Designing a minibinder against 7,8-dihydroneopterin aldolase

The target is 7,8-dihydroneopterin aldolase from Bacillota.

Target sequence: MDKIKLQEMAFYGHHGIDSEENTLGQRFFIDVEMDLDLSGAGESDNIEDSVNYAEVFSLVQSIAEGTPCKLLERVAGKINEEILARYSKVEEVATTVHKPSVPIHGILKDVSVTLHKKR

Starting binder: GKARRELIKRLARHFIRIIAEEIEYYNRKGVDPKEAKVIAEGLKKEGLNFDDVEEYADEKLEEYKGNPELYRRVKELYEEQKKLIKEKQ

Here is the predicted structure of the unmutated complex.
């Protein structure tokens, strides 16, 4: 199945279960991958035969910068729910949410979660 | 008390972590004033100003000395961010 990918979308948000995360916030990075049939758009050159990724970016931004969630899974889940609800052409979506500044005891580069949702 | 001091330490450590991430991921050389405002407002909600967290932020910064180039850049942005946060309080 053909794909549209939005990679490394960056937002400053206050998601998290820890009070320092809710208070100070941090940078989150989001990847979205949508599975759909793009053969029609590839022939017609018509945006209505595809999904406008600028609109998807705005949708993701509204969630990432909106009301804080406790879990990264909830952020990813909301994004998946809204994408499938708004874009009937999308058969499957995968959203990855990265939190590289995670306040844990120890050393690691990044924490991320990926949720998949099928129509 | 003990709970409040632990909160201050966690805030200070997180502050340095987010600065380091901005450098490593975005290769930033400056500070976004909007982010400084968000941080200042957050500290105010906790009944704090940056002076309350500064000692522990300095301690956390020292953990970056093992990477001298990153340390220098984190320190530069830390001083900029600190100045901006104090202006917003």

All structures and binding effects here come from computation rather than measurement.

Following substitution of binder leucine 7 to isoleucine, the complex shows impaired predicted binding. Leu7, on helix 1, only grazes target Ser19, and the variant cannot be placed reliably, so contacts do not explain the decline. The starting design remains the running best.

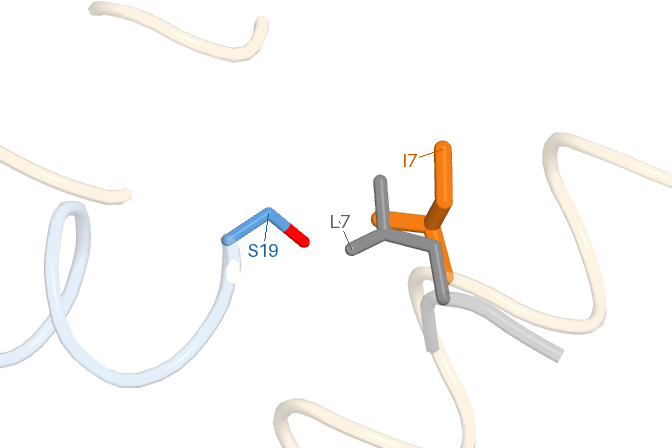
Leucine 7 (gray) to isoleucine (orange), with target Ser19 (blue). Only one of the repeated predictions is pictured each time, with dashes for its possible hydrogen bonds; the text counts only contacts that most of the models share.

When glutamate 22 to arginine, tyrosine 25 to leucine and glutamate 35 to aspartate are introduced into the running best, predicted binding declines. On helix 1, Glu22 forms a salt bridge with target Arg27, and Tyr25 rests on target Phe29. The variant's placement is uncertain, but Arg22 may repel that arginine.

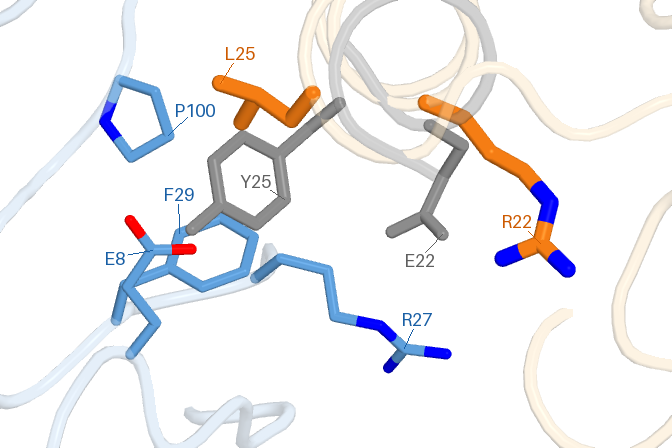
Tyrosine 25 to leucine and glutamate 22 to arginine, with target Arg27 and Phe29.

Glutamate 22 to aspartate, glutamate 35 to lysine and glycine 42 to alanine versus the running best: the predicted advantage goes to the running best. Of the original residues, only Glu22 makes a steady contact. Without a dependable model of the variant, no single substitution can be blamed.

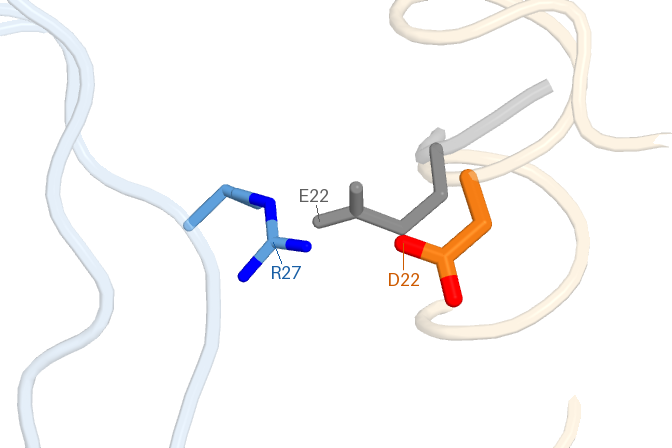
Glutamate 22 to aspartate, with target Arg27.

Changing phenylalanine 15 to leucine, valine 38 to alanine and glycine 42 to aspartate is expected to impair binding. Phe15 skims target Leu24, and Gly42, on helix 2, skims target Thr23. Aspartate might crowd that spot, though the variant's position is unresolved.

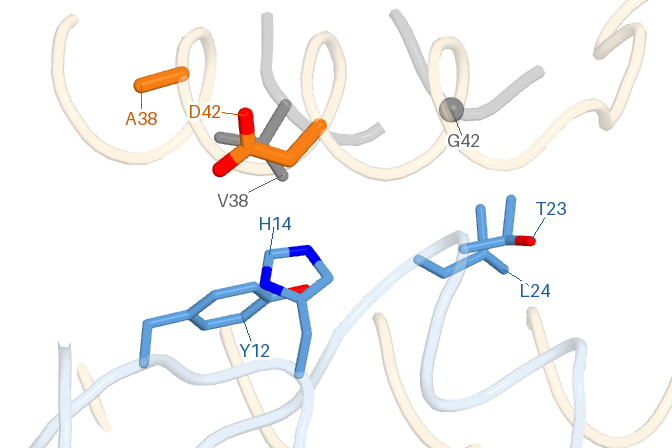
Glycine 42 to aspartate and valine 38 to alanine, overlaid on the earlier pose, with target Thr23 and Leu24.

In the modelled complex, the variant with glutamate 21 to lysine, glutamate 22 to aspartate and tyrosine 56 to alanine binds far more favorably than the running best, and replaces it. Glu21 lies against target Pro100. Lys21 keeps that contact, adds target Ser101 and hydrogen bonds to the backbone of target Leu108 and Lys109. Asp22 retains the salt bridge, while position 56, on helix 3, makes no lasting contact. Lysine's long chain and terminal amine suit exposed loop carbonyls, a plausible explanation that this trial cannot isolate.

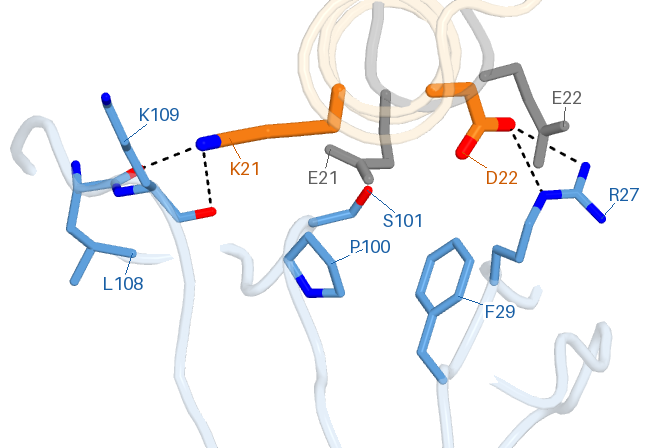
Glutamate 21 to lysine and glutamate 22 to aspartate, with target Arg27, Leu108 and Lys109.

The binder is altered by histidine 14 to asparagine, arginine 17 to serine and lysine 21 to serine. Its predicted grip is greatly loosened. Binder His14 nestles among target Glu20, Glu21, Leu24 and Gln26 and bonds to the Gly25 backbone, while binder Arg17 and Lys21 meet the loop around target Ser101. No reliable arrangement emerges, but the shorter replacements probably cannot reach as far.

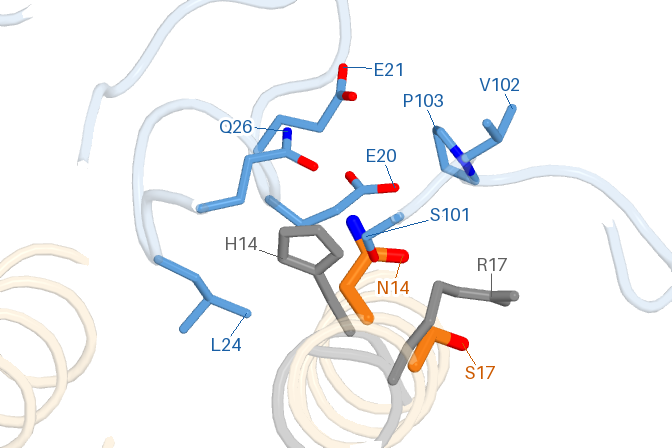
Histidine 14 to asparagine and arginine 17 to serine, with target Gln26 and Ser101.

Following arginine 10 to asparagine, histidine 14 to tyrosine and isoleucine 18 to tryptophan, predicted binding is severely impaired. Asparagine cannot reproduce the salt bridge from Arg10 to target Glu20, and the larger rings may crowd helix 1 against target Gln26. The new contacts are too uncertain to confirm this.

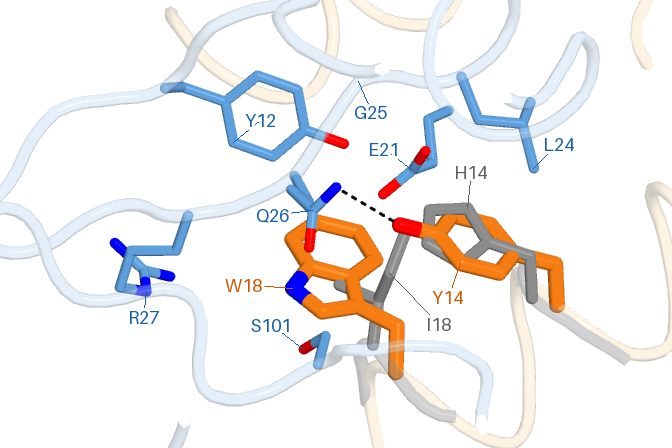
Histidine 14 to tyrosine and isoleucine 18 to tryptophan, with target Leu24 and Gln26.

When isoleucine 18 to methionine is introduced, predicted binding improves, and the substitution is carried forward. Ile18 touches target Gln26, whereas Met18 also reaches target Leu24, and binder Tyr26 now engages target Arg27. A flexible, unbranched nonpolar chain seems to fit this surface better.

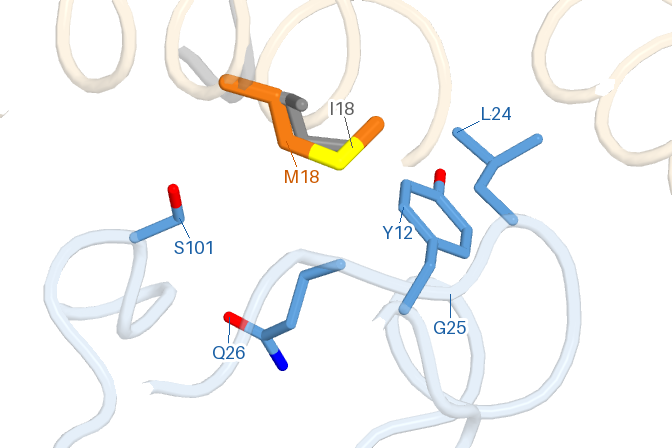
Isoleucine 18 to methionine, with target Leu24 and Gln26.

Arginine 10 to methionine, valine 38 to aspartate and isoleucine 39 to phenylalanine versus the running best: a large predicted advantage to the running best. On helix 2, Asp38 gains a hydrogen bond to target His14, and Phe39 leans on target Tyr12. Neutral Met10, however, forfeits salt bridges to target Asp18 and Glu20, which may outweigh those gains.

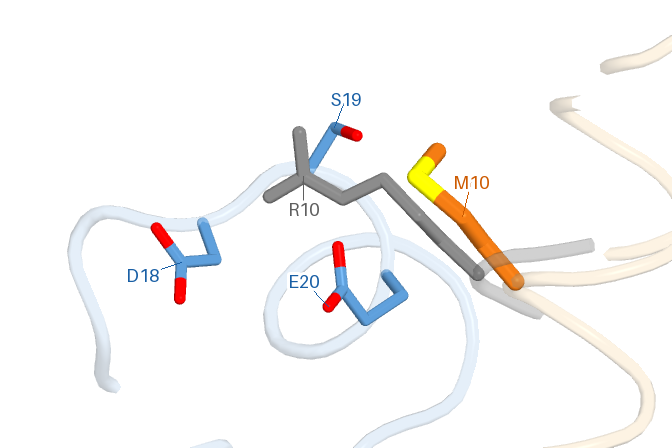
Arginine 10 to methionine, with target Asp18 and Glu20.

Methionine 18 to glutamine is expected to impair binding greatly. Gln18 hydrogen bonds to target Tyr12 and the backbone of target Gly25 and Arg27, but loses target Leu24. Polar groups must shed water to enter an interface, and the new bonds may not repay that cost.

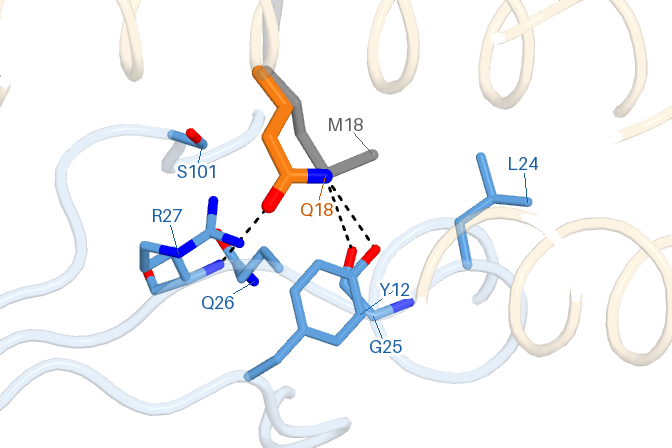
Methionine 18 to glutamine, with target Tyr12, Leu24 and Gly25.

As modelled, the variant with histidine 14 to asparagine, arginine 17 to isoleucine and aspartate 22 to tryptophan binds far less favorably than the running best. Its geometry is unclear, but tryptophan cannot form a salt bridge with target Arg27, and Asn14 may miss the backbone of target Gly25.

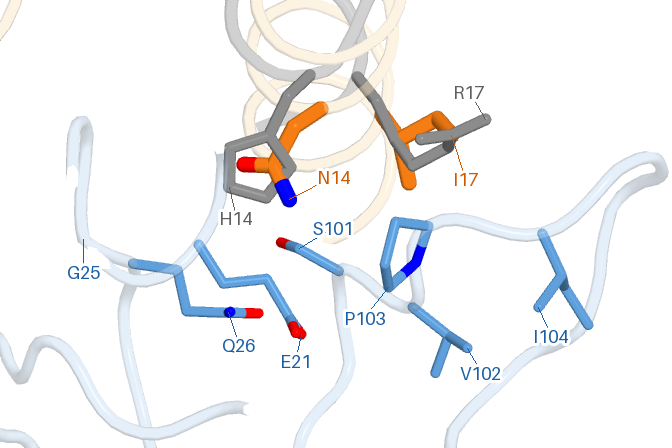
Histidine 14 to asparagine and arginine 17 to isoleucine, with target Gly25 and Ser101.

The binder is altered by leucine 7 to histidine, phenylalanine 15 to isoleucine and arginine 17 to phenylalanine. Its computed grip becomes much looser. His7 and Phe17 keep their predecessors' contacts. Ile15 settles on target Leu24, but Met18 leaves it, and Leu11 loses target Thr23. These modest shifts do not clearly explain so large a drop.

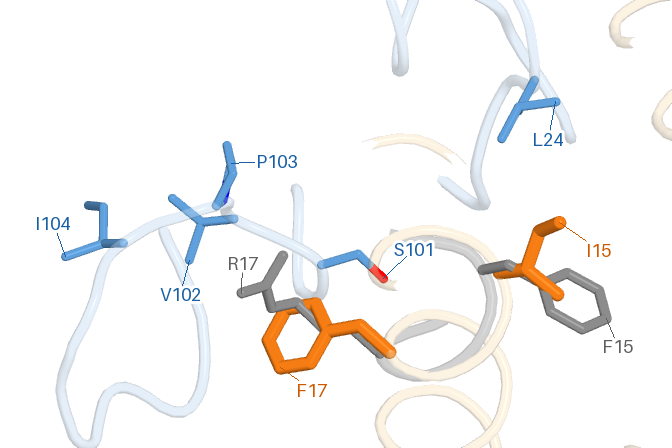
Arginine 17 to phenylalanine and phenylalanine 15 to isoleucine, with target Leu24 and Ser101.

Following tyrosine 26 to phenylalanine, glutamate 35 to histidine and glutamate 46 to lysine, predicted binding is impaired. Phe26, in a binder loop, lacks tyrosine's hydroxyl and loses the hydrogen bond to target Arg27. His35 trades a salt bridge with that arginine for a hydrogen bond, and Lys46 touches target Thr23 without bonding. Any of these polar losses could contribute.

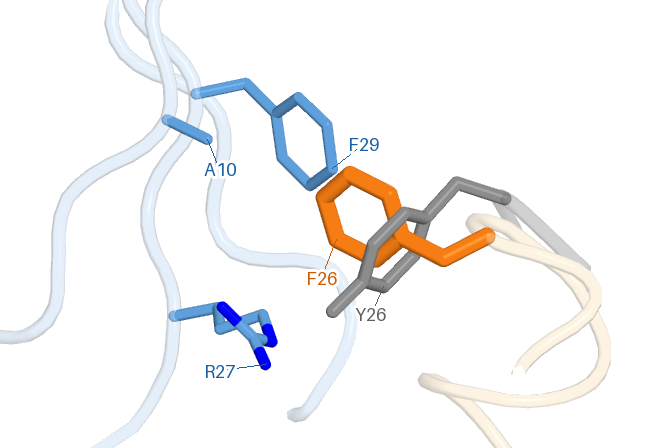
Tyrosine 26 to phenylalanine, with target Ala10, Arg27 and Phe29.

When tyrosine 25 to serine, valine 38 to serine and glutamate 46 to aspartate are introduced, predicted binding improves, and all three join the running best. Ser25 keeps only target Phe29, Ser38 gains a hydrogen bond to target His14, and Asp46 preserves the bond to target Thr23. Elsewhere, Arg10 bonds to target Ser19, and Arg17 to the backbone of target Val102. The smaller side chains may together let the helices settle better.

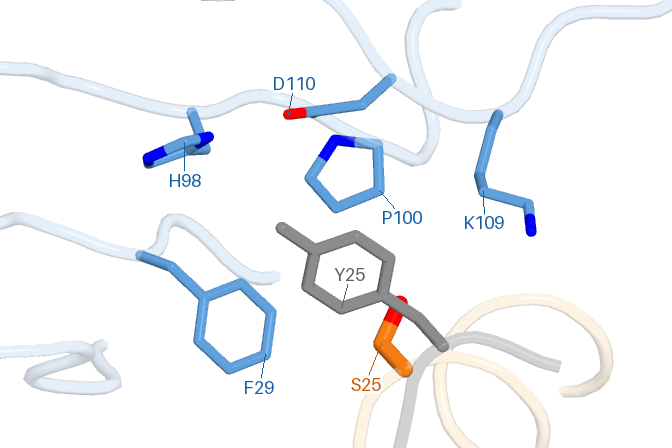
Tyrosine 25 to serine, with target Phe29, Pro100 and Asp110.

Arginine 10 to serine versus the running best: the predicted advantage lies heavily with the running best. Ser10 loses the salt bridge to target Glu20 and the hydrogen bond to target Ser19. This lone substitution suggests that the acidic patch needs a long, positive partner.

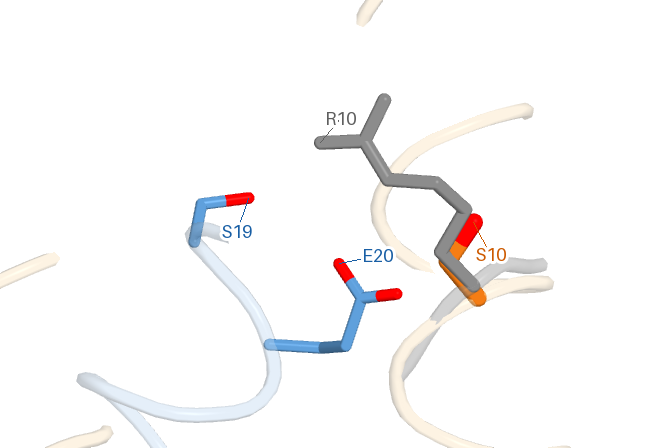
Arginine 10 to serine, with target Ser19 and Glu20.

Aspartate 46 to asparagine is expected to make essentially no difference to binding, so Asp46 stays. Both residues hydrogen bond to target Thr23, whose neutral hydroxyl apparently needs no charged partner.

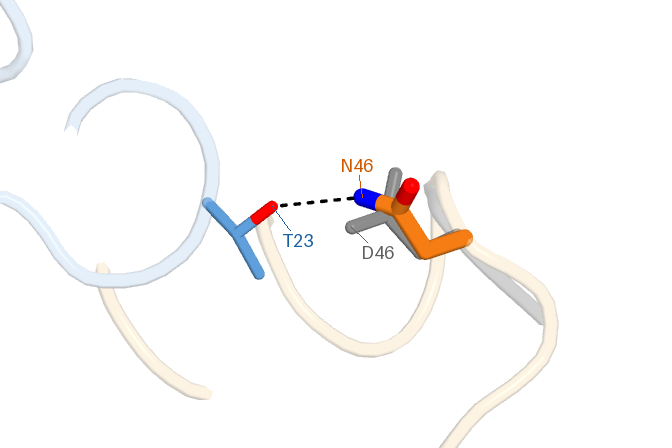
Aspartate 46 to asparagine, with target Thr23.

In the computed complex, the variant with arginine 17 to isoleucine, methionine 18 to glutamine and lysine 21 to methionine binds far less favorably than the running best. The Ile17 and Met21 side chains cannot donate hydrogen bonds, and those to the target backbone at Val102, Ile104, Leu108 and Lys109 disappear, as does the binder's Asp22 salt bridge. Gln18, unfavorable alone, probably adds to the loss.

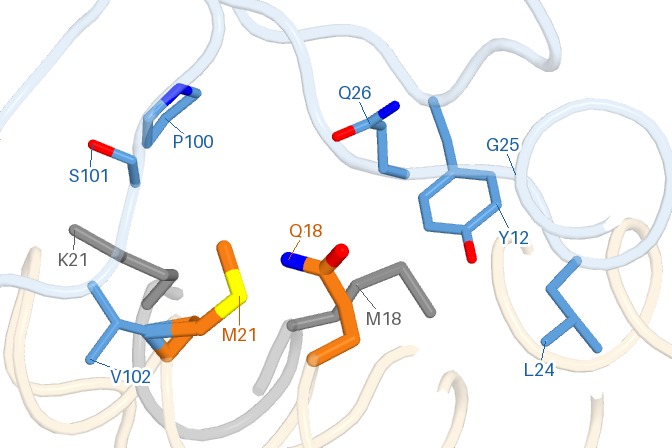
Lysine 21 to methionine and methionine 18 to glutamine, with target Gln26 and Ser101.

The binder is altered by arginine 10 to glutamine, arginine 17 to tyrosine and isoleucine 39 to threonine. Its predicted grip loosens sharply. Tyr17 preserves arginine's backbone bonds, and Thr39 bonds to target Tyr12 and Leu24. Gln10 loses the salt bridge to target Glu20, a likely cause given the serine result.

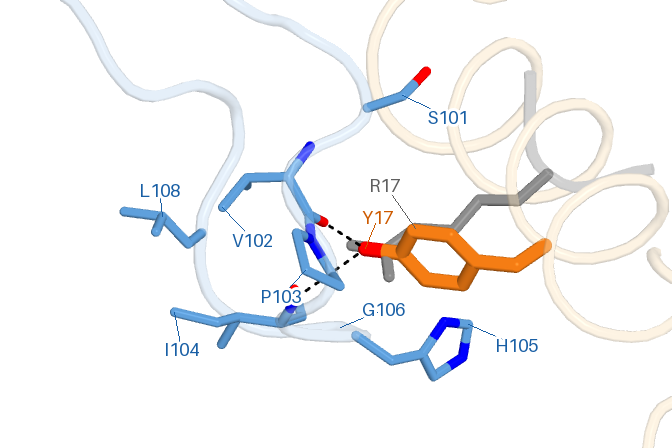
Arginine 17 to tyrosine, with target Val102, Ile104 and His105.

The overall best design carries Met18, Lys21, Asp22, Ser25, Ser38, Asp46 and Ala56, and is predicted to bind far better than the start.

Final binder: GKARRELIKRLARHFIRMIAKDIESYNRKGVDPKEAKSIAEGLKKDGLNFDDVEEAADEKLEEYKGNPELYRRVKELYEEQKKLIKEKQ

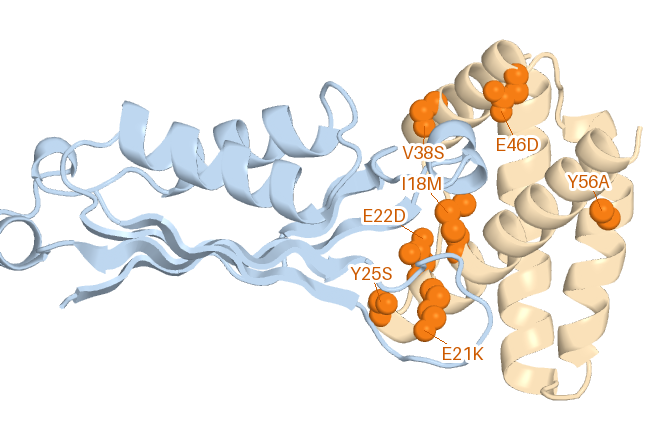
The final complex, with the target pale blue, the binder pale orange and substituted side chains as orange spheres.

The predictions favor an interface carried by binder helix 1. It offers a long positive side chain at 10 for target Glu20, a flexible nonpolar methionine at 18 beside target Gln26, lysine at 21 for the target's loop backbone, and an acid at 22 for target Arg27. Binder His14 and Arg17 seem worth keeping, although neither is tested alone. On helix 2, small polar residues at 38 and 46 suit target His14 and Thr23, with charge optional at 46. The predictions most clearly disfavor a neutral residue at 10 and glutamine at 18, even when the variant gains hydrogen bonds.